User: What is the starting design, and how does it sit on its target?

The target is a TusA family sulfurtransferase protein: MVRHIVDARGSFCPGPITELIKTYRKAQTGDEIELLATDPAAKSDVAAWAAKSKNEVVEVKDEEGYIKIVIRVLSKGS

The starting binder is a nanobody, numbered sequentially along its chain: QVQLVESGGGVVQTGDSLMLSCTVSGHISSDYATGWFRQTPRKQREFVAAITWSDGFTIYGNSVKGRFTVSRDNAKNMVYLRMNSLKPEDTAVYFCAVLRLGGALSRTPNLYDYWGQGTQVTVSS

Predicted starting complex, target first:
Amino acid sequence: MVRHIVDARGSFCPGPITELIKTYRKAQTGDEIELLATDPAAKSDVAAWAAKSKNEVVEVKDEEGYIKIVIRVLSKGS
Amino acid sequence: QVQLVESGGGVVQTGDSLMLSCTVSGHISSDYATGWFRQTPRKQREFVAAITWSDGFTIYGNSVKGRFTVSRDNAKNMVYLRMNSLKPEDTAVYFCAVLRLGGALSRTPNLYDYWGQGTQVTVSS
């Protein structure tokens, strides 16, 4: 299991979700992706993506000035 | 504004099967998920299983995979946990909970918004 860290703070929609998807393509089943974001749409965008891609949301945490969202890769399409 | 009631718990023997029900009432949305968790007095709350209401996607905790099945009946606003091949280690209070996260699943209890009161399952050796 590998945890990939995606720092998208300061980026605006669609930047955070785009960087998450790029990382997801490199990740393997069982890996985690930790996204750091300041864009207020990031939580809803990531949750919607996880639902459609059938991956798990492991953590959603409000930090000081940003949000941390952790995804566990359950499936790789393809 | 969402209420959850678990039922179906009881005392059974090792190897038995049991089905728990979770009745969900109040504000209902198709993009919810329901999770089952269990708690013993000395351990942290353990994830058991979860299911999305929209498309029935499921995940299972490692200790129950292959033995337990989660299912749903959206017409009745009910979610079920069928527990087969029960072991003494399955003894716990079982809780259902609702996750409101855009249709996503989670095994993380802190993300769940609404919780039932729990139902006791006791498995004798």

Advisor: All structures and binding outcomes here are computed, and none comes from an assay.

The binder's CDR3 lies along the target strand running from Glu56 to Val60. Binder Leu105, Ser106 and Thr108 hydrogen-bond to that strand's backbone, and Arg107 forms a salt bridge with target Glu56. Binder Leu101 rests against target Ala47 and Val57, and Leu111 against Val57 and Val60. From CDR2, Asp55 pairs with target Lys54, while Phe57 leans on Lys54 and Leu74.

User: What does p.Ser106Phe + p.Thr108Tyr do to the binder?

Advisor: It is far inferior to the starting design by the score. Both small hydroxyl residues hydrogen-bonded to the target backbone, at Val57 and Val58, and the mutant has no reliable placement. Aromatic rings may crowd this close approach, though either change could be responsible.

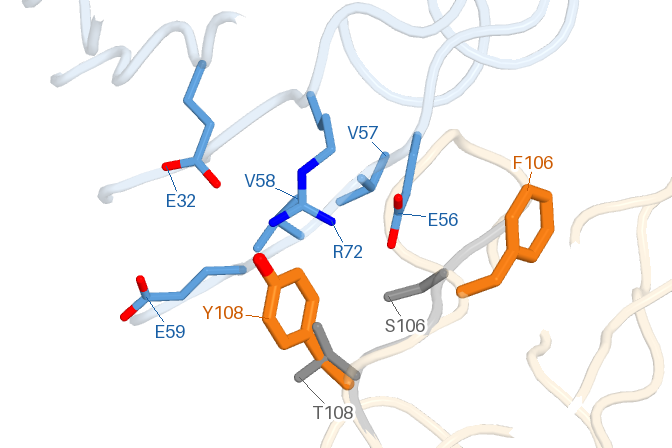
Binder p.Ser106Phe + p.Thr108Tyr overlaid on the earlier pose near target Glu56 to Glu59, with old side chains gray, new ones orange and target residues blue. Here and below, any dashes link polar atoms that lie close in one sampled model; some don't hold up in repeat predictions, and the text doesn't count them.

User: And p.Thr108Asn?

Advisor: This is predicted to strengthen binding, and it becomes the current lead. Asn108 keeps the hydrogen bond that threonine made to the backbone of target Val58. Its amide may fit that bond better, but the contacts alone do not explain the gain.

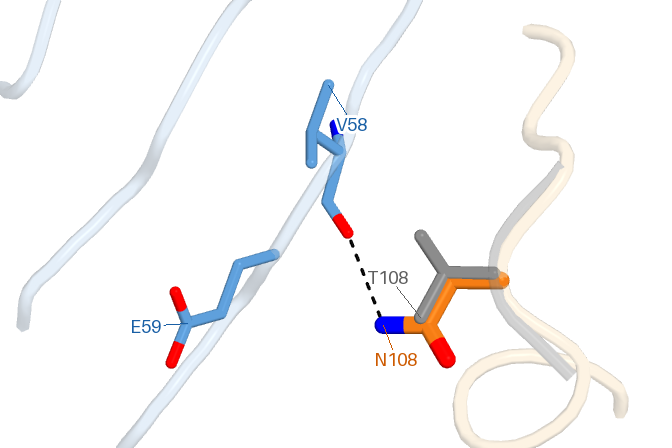
Binder p.Thr108Asn beside target Val58 and Glu59.

User: How does p.Phe57Ser + p.Leu101Tyr compare?

Advisor: Predicted binding weakens sharply. Serine removes the ring that covered target Lys54 and Leu74, while tyrosine brings a larger, more polar group to Ala47 and Val57. The modelled complex is too uncertain to show new contacts or separate the two effects.

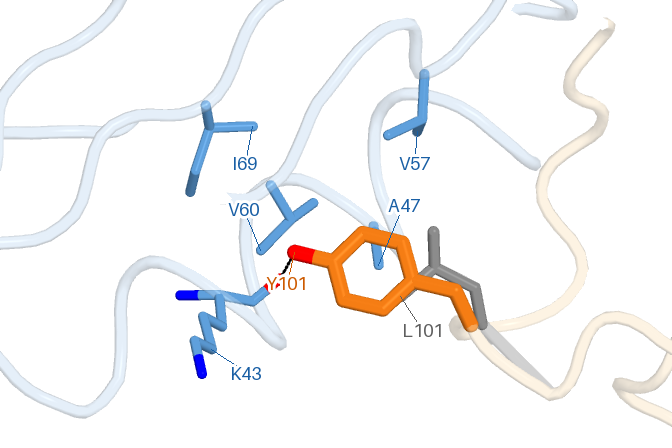
Binder p.Leu101Tyr with target Lys43, Ala47, Val57 and Val60.

User: What about p.Leu105Lys + p.Leu111Phe?

Advisor: By the score, it is much inferior to the current lead. Binder Leu105 paired backbone to backbone with target Val57, and Leu111 touched Val57 and Val60. No dependable arrangement emerges for the mutant. A positive charge near target Lys54, or a ring too bulky for the valines, could be the cause.

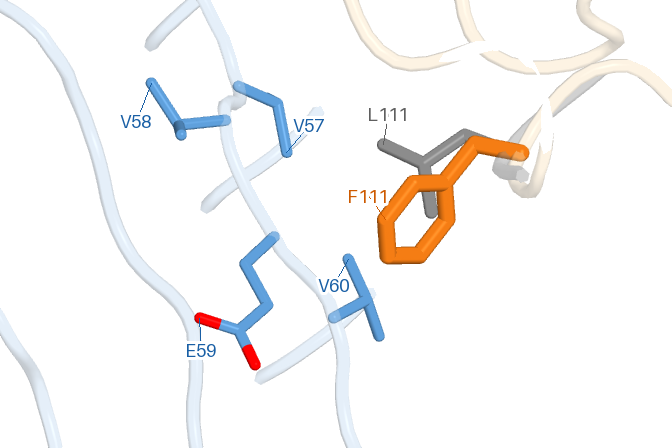
Binder p.Leu111Phe overlaid on the earlier pose, by target Val57 to Val60.

User: Next is p.Leu101Arg + p.Gly103Glu.

Advisor: This pair is predicted to weaken binding greatly. Binder Leu101 lay against target Ala47 and Val57, and Gly103 only grazed Ala51. The mutant's position is unresolved, but long charged side chains plausibly suit that nonpolar surface poorly.

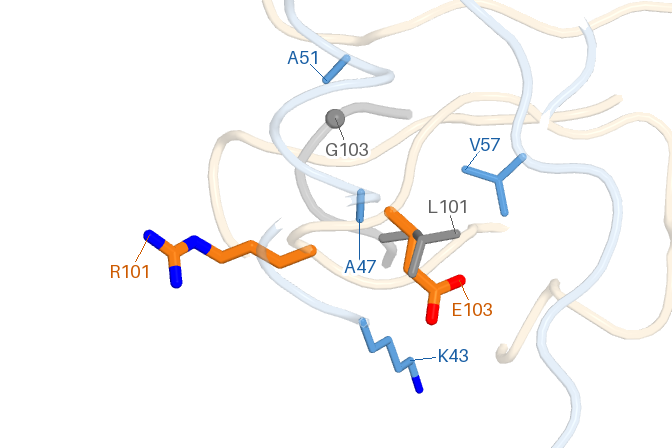
Binder p.Leu101Arg + p.Gly103Glu overlaid on the earlier pose, near target Lys43, Ala47, Ala51 and Val57.

User: What happens with p.Phe57Leu?

Advisor: The mutant is far inferior by the score. Binder Leu57 still meets target Lys54 but no longer reaches Leu74. Since this is a single change, it suggests that hydrophobicity is not enough here and that the ring's reach or flat shape matters.

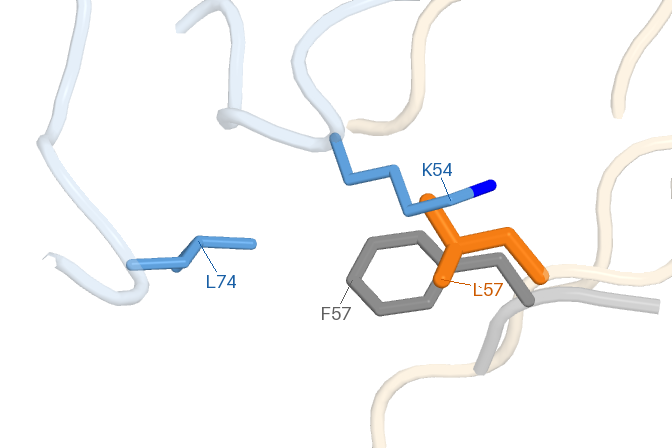
Binder p.Phe57Leu with target Lys54 and Leu74.

User: And p.Phe57Thr + p.Gly102Phe?

Advisor: Binding is predicted to weaken, so the current lead stays. Binder Thr57 trades the ring's nonpolar contacts for a hydrogen bond to target Lys54. Where Gly102 only skimmed the target helix, Phe102 lies against Lys43, Ser44, Ala47 and Ala48, and binder Leu111 also picks up Glu59. Losing Phe57 probably outweighs these additions, given the leucine result.

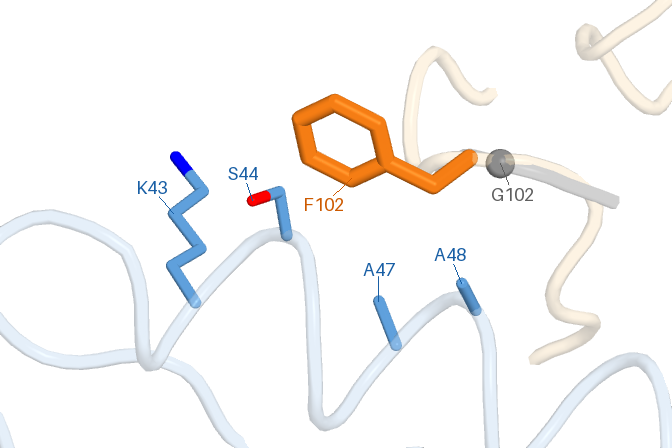
Binder p.Gly102Phe beside target Lys43, Ser44, Ala47 and Ala48.

User: How does p.Asp113Asn fare?

Advisor: It is superior by the score and becomes the current lead, with Asn108 retained. Neither aspartate nor asparagine at 113 makes lasting contact with the target, although binder Leu105 now touches target Glu56. Removing a negative charge might adjust CDR3 or ease its approach to an acidic strand, but that is inference.

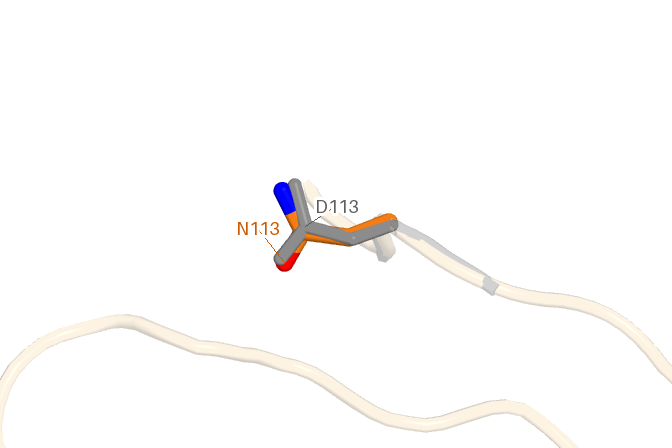
Binder p.Asp113Asn, with no target residue near enough to draw.

User: What comes of p.Ser106Ile + p.Leu111Met?

Advisor: A large weakening of binding is predicted, and the mutant has no trustworthy docked position. Isoleucine lacks the hydroxyl that Ser106 offered to the backbone of target Val57, and it adds branched bulk. Methionine also reshapes the contact that Leu111 made along the strand, so the cause is not isolated.

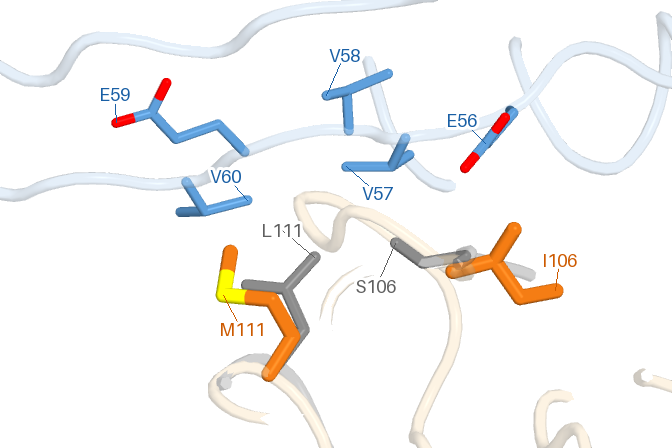
Binder p.Ser106Ile + p.Leu111Met overlaid on the earlier pose, along target Glu56 to Val60.

User: And p.Leu101Val + p.Leu111Asp?

Advisor: This is heavily inferior by the score. Both binder leucines covered target Val57, and the model cannot settle where the mutant sits. Valine may be too short at 101, while aspartate at 111 would put a negative charge against nonpolar residues and near target Glu59.

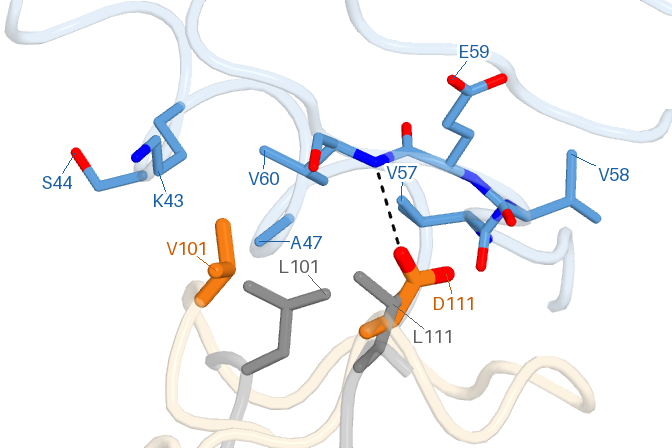
Binder p.Leu101Val + p.Leu111Asp near target Ala47, Val57, Glu59 and Val60.

User: What about p.Ile59His + p.Leu111Met?

Advisor: It is predicted to weaken binding. Binder His59 rests on target Leu74, which isoleucine only brushed, and binder Leu101 gains Lys43. Met111 lies along Val58, Glu59 and Val60 but gives up Val57. That loss may matter, though the histidine could equally be responsible. Because Met111 still allows a defined complex here, Ile106 looks the likelier problem in the previous methionine mutant.

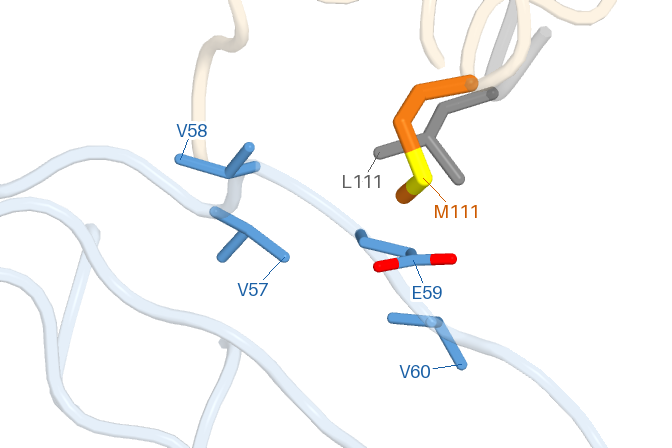
Binder p.Leu111Met along target Val57 to Val60.

User: How does p.Gly102Phe + p.Leu105Phe do?

Advisor: Predicted binding strengthens, and both changes join Asn108 and Asn113 in the current lead. Binder Phe102 covers target Ser44 and Ala47, which glycine had no side chain to do. Phe105 keeps the backbone bond to Val57 and extends its contact from Glu56 to Lys54, Asn55 and Leu74. Binder Phe57 lets go of Leu74 as the new ring takes over. Both rings plausibly bury more surface, but neither can be credited alone.

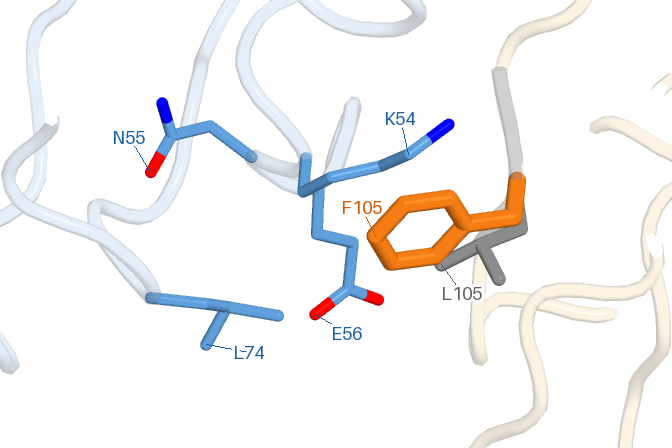
Binder p.Leu105Phe among target Lys54, Asn55, Glu56 and Leu74.

User: Then p.Phe102Ile + p.Ala104Ser?

Advisor: The score marks it as far inferior. Binder Ile102 keeps target Ser44 and Ala47 and adds Ala48. Ser104 swaps alanine's nonpolar contact with Val57 for a hydrogen bond to the backbone of Ala47. Binder Arg107 also loses its closeness to the like-charged target Arg72. These contacts do not readily explain so large a drop, though a hydroxyl beside Val57 may be costly.

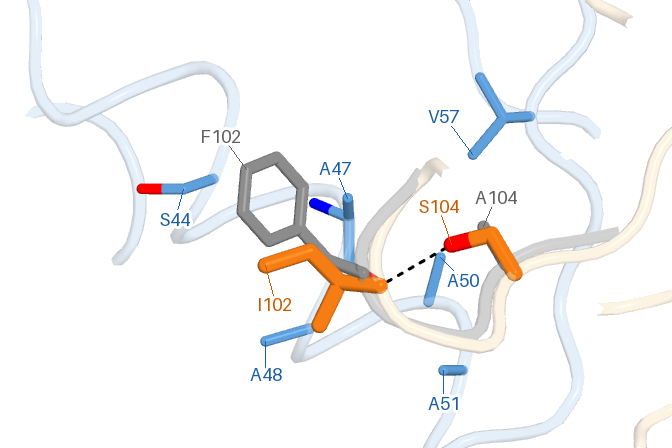
Binder p.Phe102Ile + p.Ala104Ser with target Ser44, Ala47, Ala48, Ala51 and Val57.

User: What does p.Ser106Gly do?

Advisor: Predicted binding is essentially unchanged, and the current lead keeps serine. Glycine loses the hydrogen bond to target Val57 and only grazes Glu56 and Val57. The bond therefore seems dispensable, which points to crowding as the likelier issue with phenylalanine or isoleucine here.

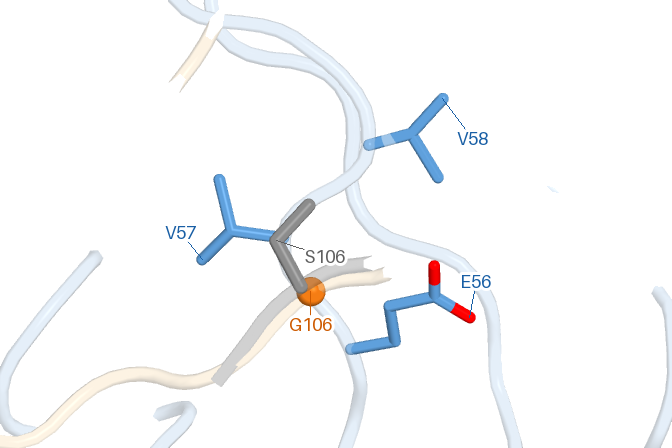
Binder p.Ser106Gly beside target Glu56, Val57 and Val58.

User: And p.Leu111Val?

Advisor: It is level with the current lead by the score and is not carried forward. The shorter side chain keeps target Glu59 but loses Val57 and Val60, while binder Ser106 gains a hydrogen bond to Glu56. That bond may compensate, or Leu111's contact with the valines may matter less than it appeared.

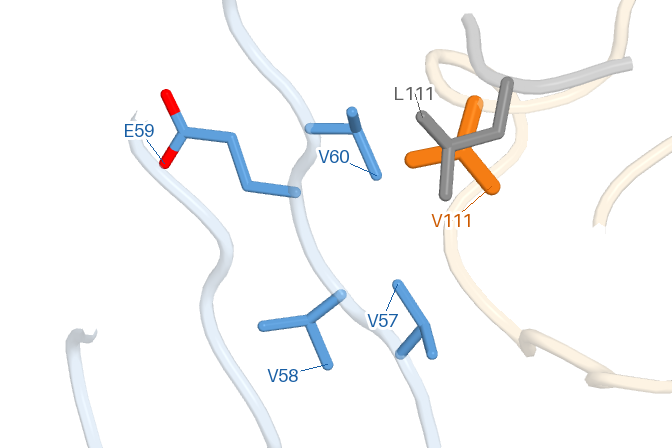
Binder p.Leu111Val along target Val57 to Val60.

User: What about p.Phe102Gln?

Advisor: Binding is predicted to stay about the same, so phenylalanine remains. Binder Gln102 touches target Ser44 and Ala47 as the ring did, and also Ala48. This position evidently does not need an aromatic group, which makes Ser104 the stronger suspect in the mutant with Ile102.

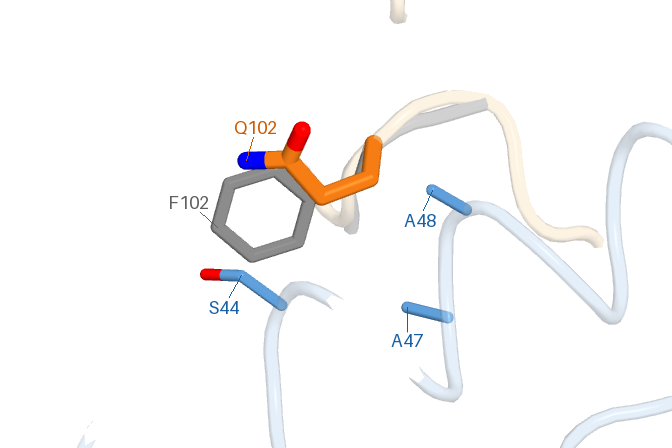
Binder p.Phe102Gln with target Ser44, Ala47 and Ala48.

User: Which design is best overall?

Advisor: The one carrying p.Gly102Phe + p.Leu105Phe + p.Thr108Asn + p.Asp113Asn. It is far superior to the starting design by the score, and its interface is predicted with confidence.

Its sequence is: QVQLVESGGGVVQTGDSLMLSCTVSGHISSDYATGWFRQTPRKQREFVAAITWSDGFTIYGNSVKGRFTVSRDNAKNMVYLRMNSLKPEDTAVYFCAVLRLFGAFSRNPNLYNYWGQGTQVTVSS

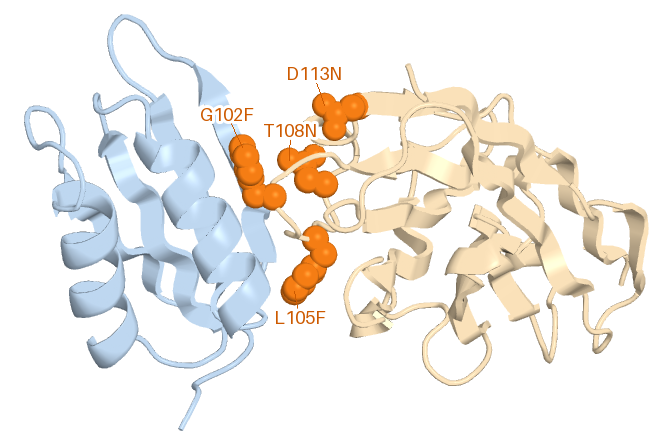
The whole final complex, with the target pale blue, the binder pale orange and side chains that differ from the start as orange spheres.

User: So what does this target want from a binder?

Advisor: The predictions favor a CDR3 that follows the target's Glu56 to Val60 strand, with backbone pairing from binder position 105, a small residue at 106 and asparagine at 108. They favor nonpolar cover for target Val57 from binder Leu101 and Ala104, with leucine or valine nearby at 111. The salt bridges from binder Asp55 to target Lys54 and from Arg107 to Glu56 are present in both the starting and best designs, though untested.

Aromatic rings at binder 57 and 105 appear to suit the patch around target Lys54 and Leu74. Phenylalanine or glutamine serves at 102 against the helix, and neutral asparagine is preferred to aspartate at 113.

The predictions argue against replacing binder Phe57. Mostly on the evidence of paired changes, they also discourage bulk at 106 and 108, charge at 101, 103, 105 or 111, and a polar group at 104.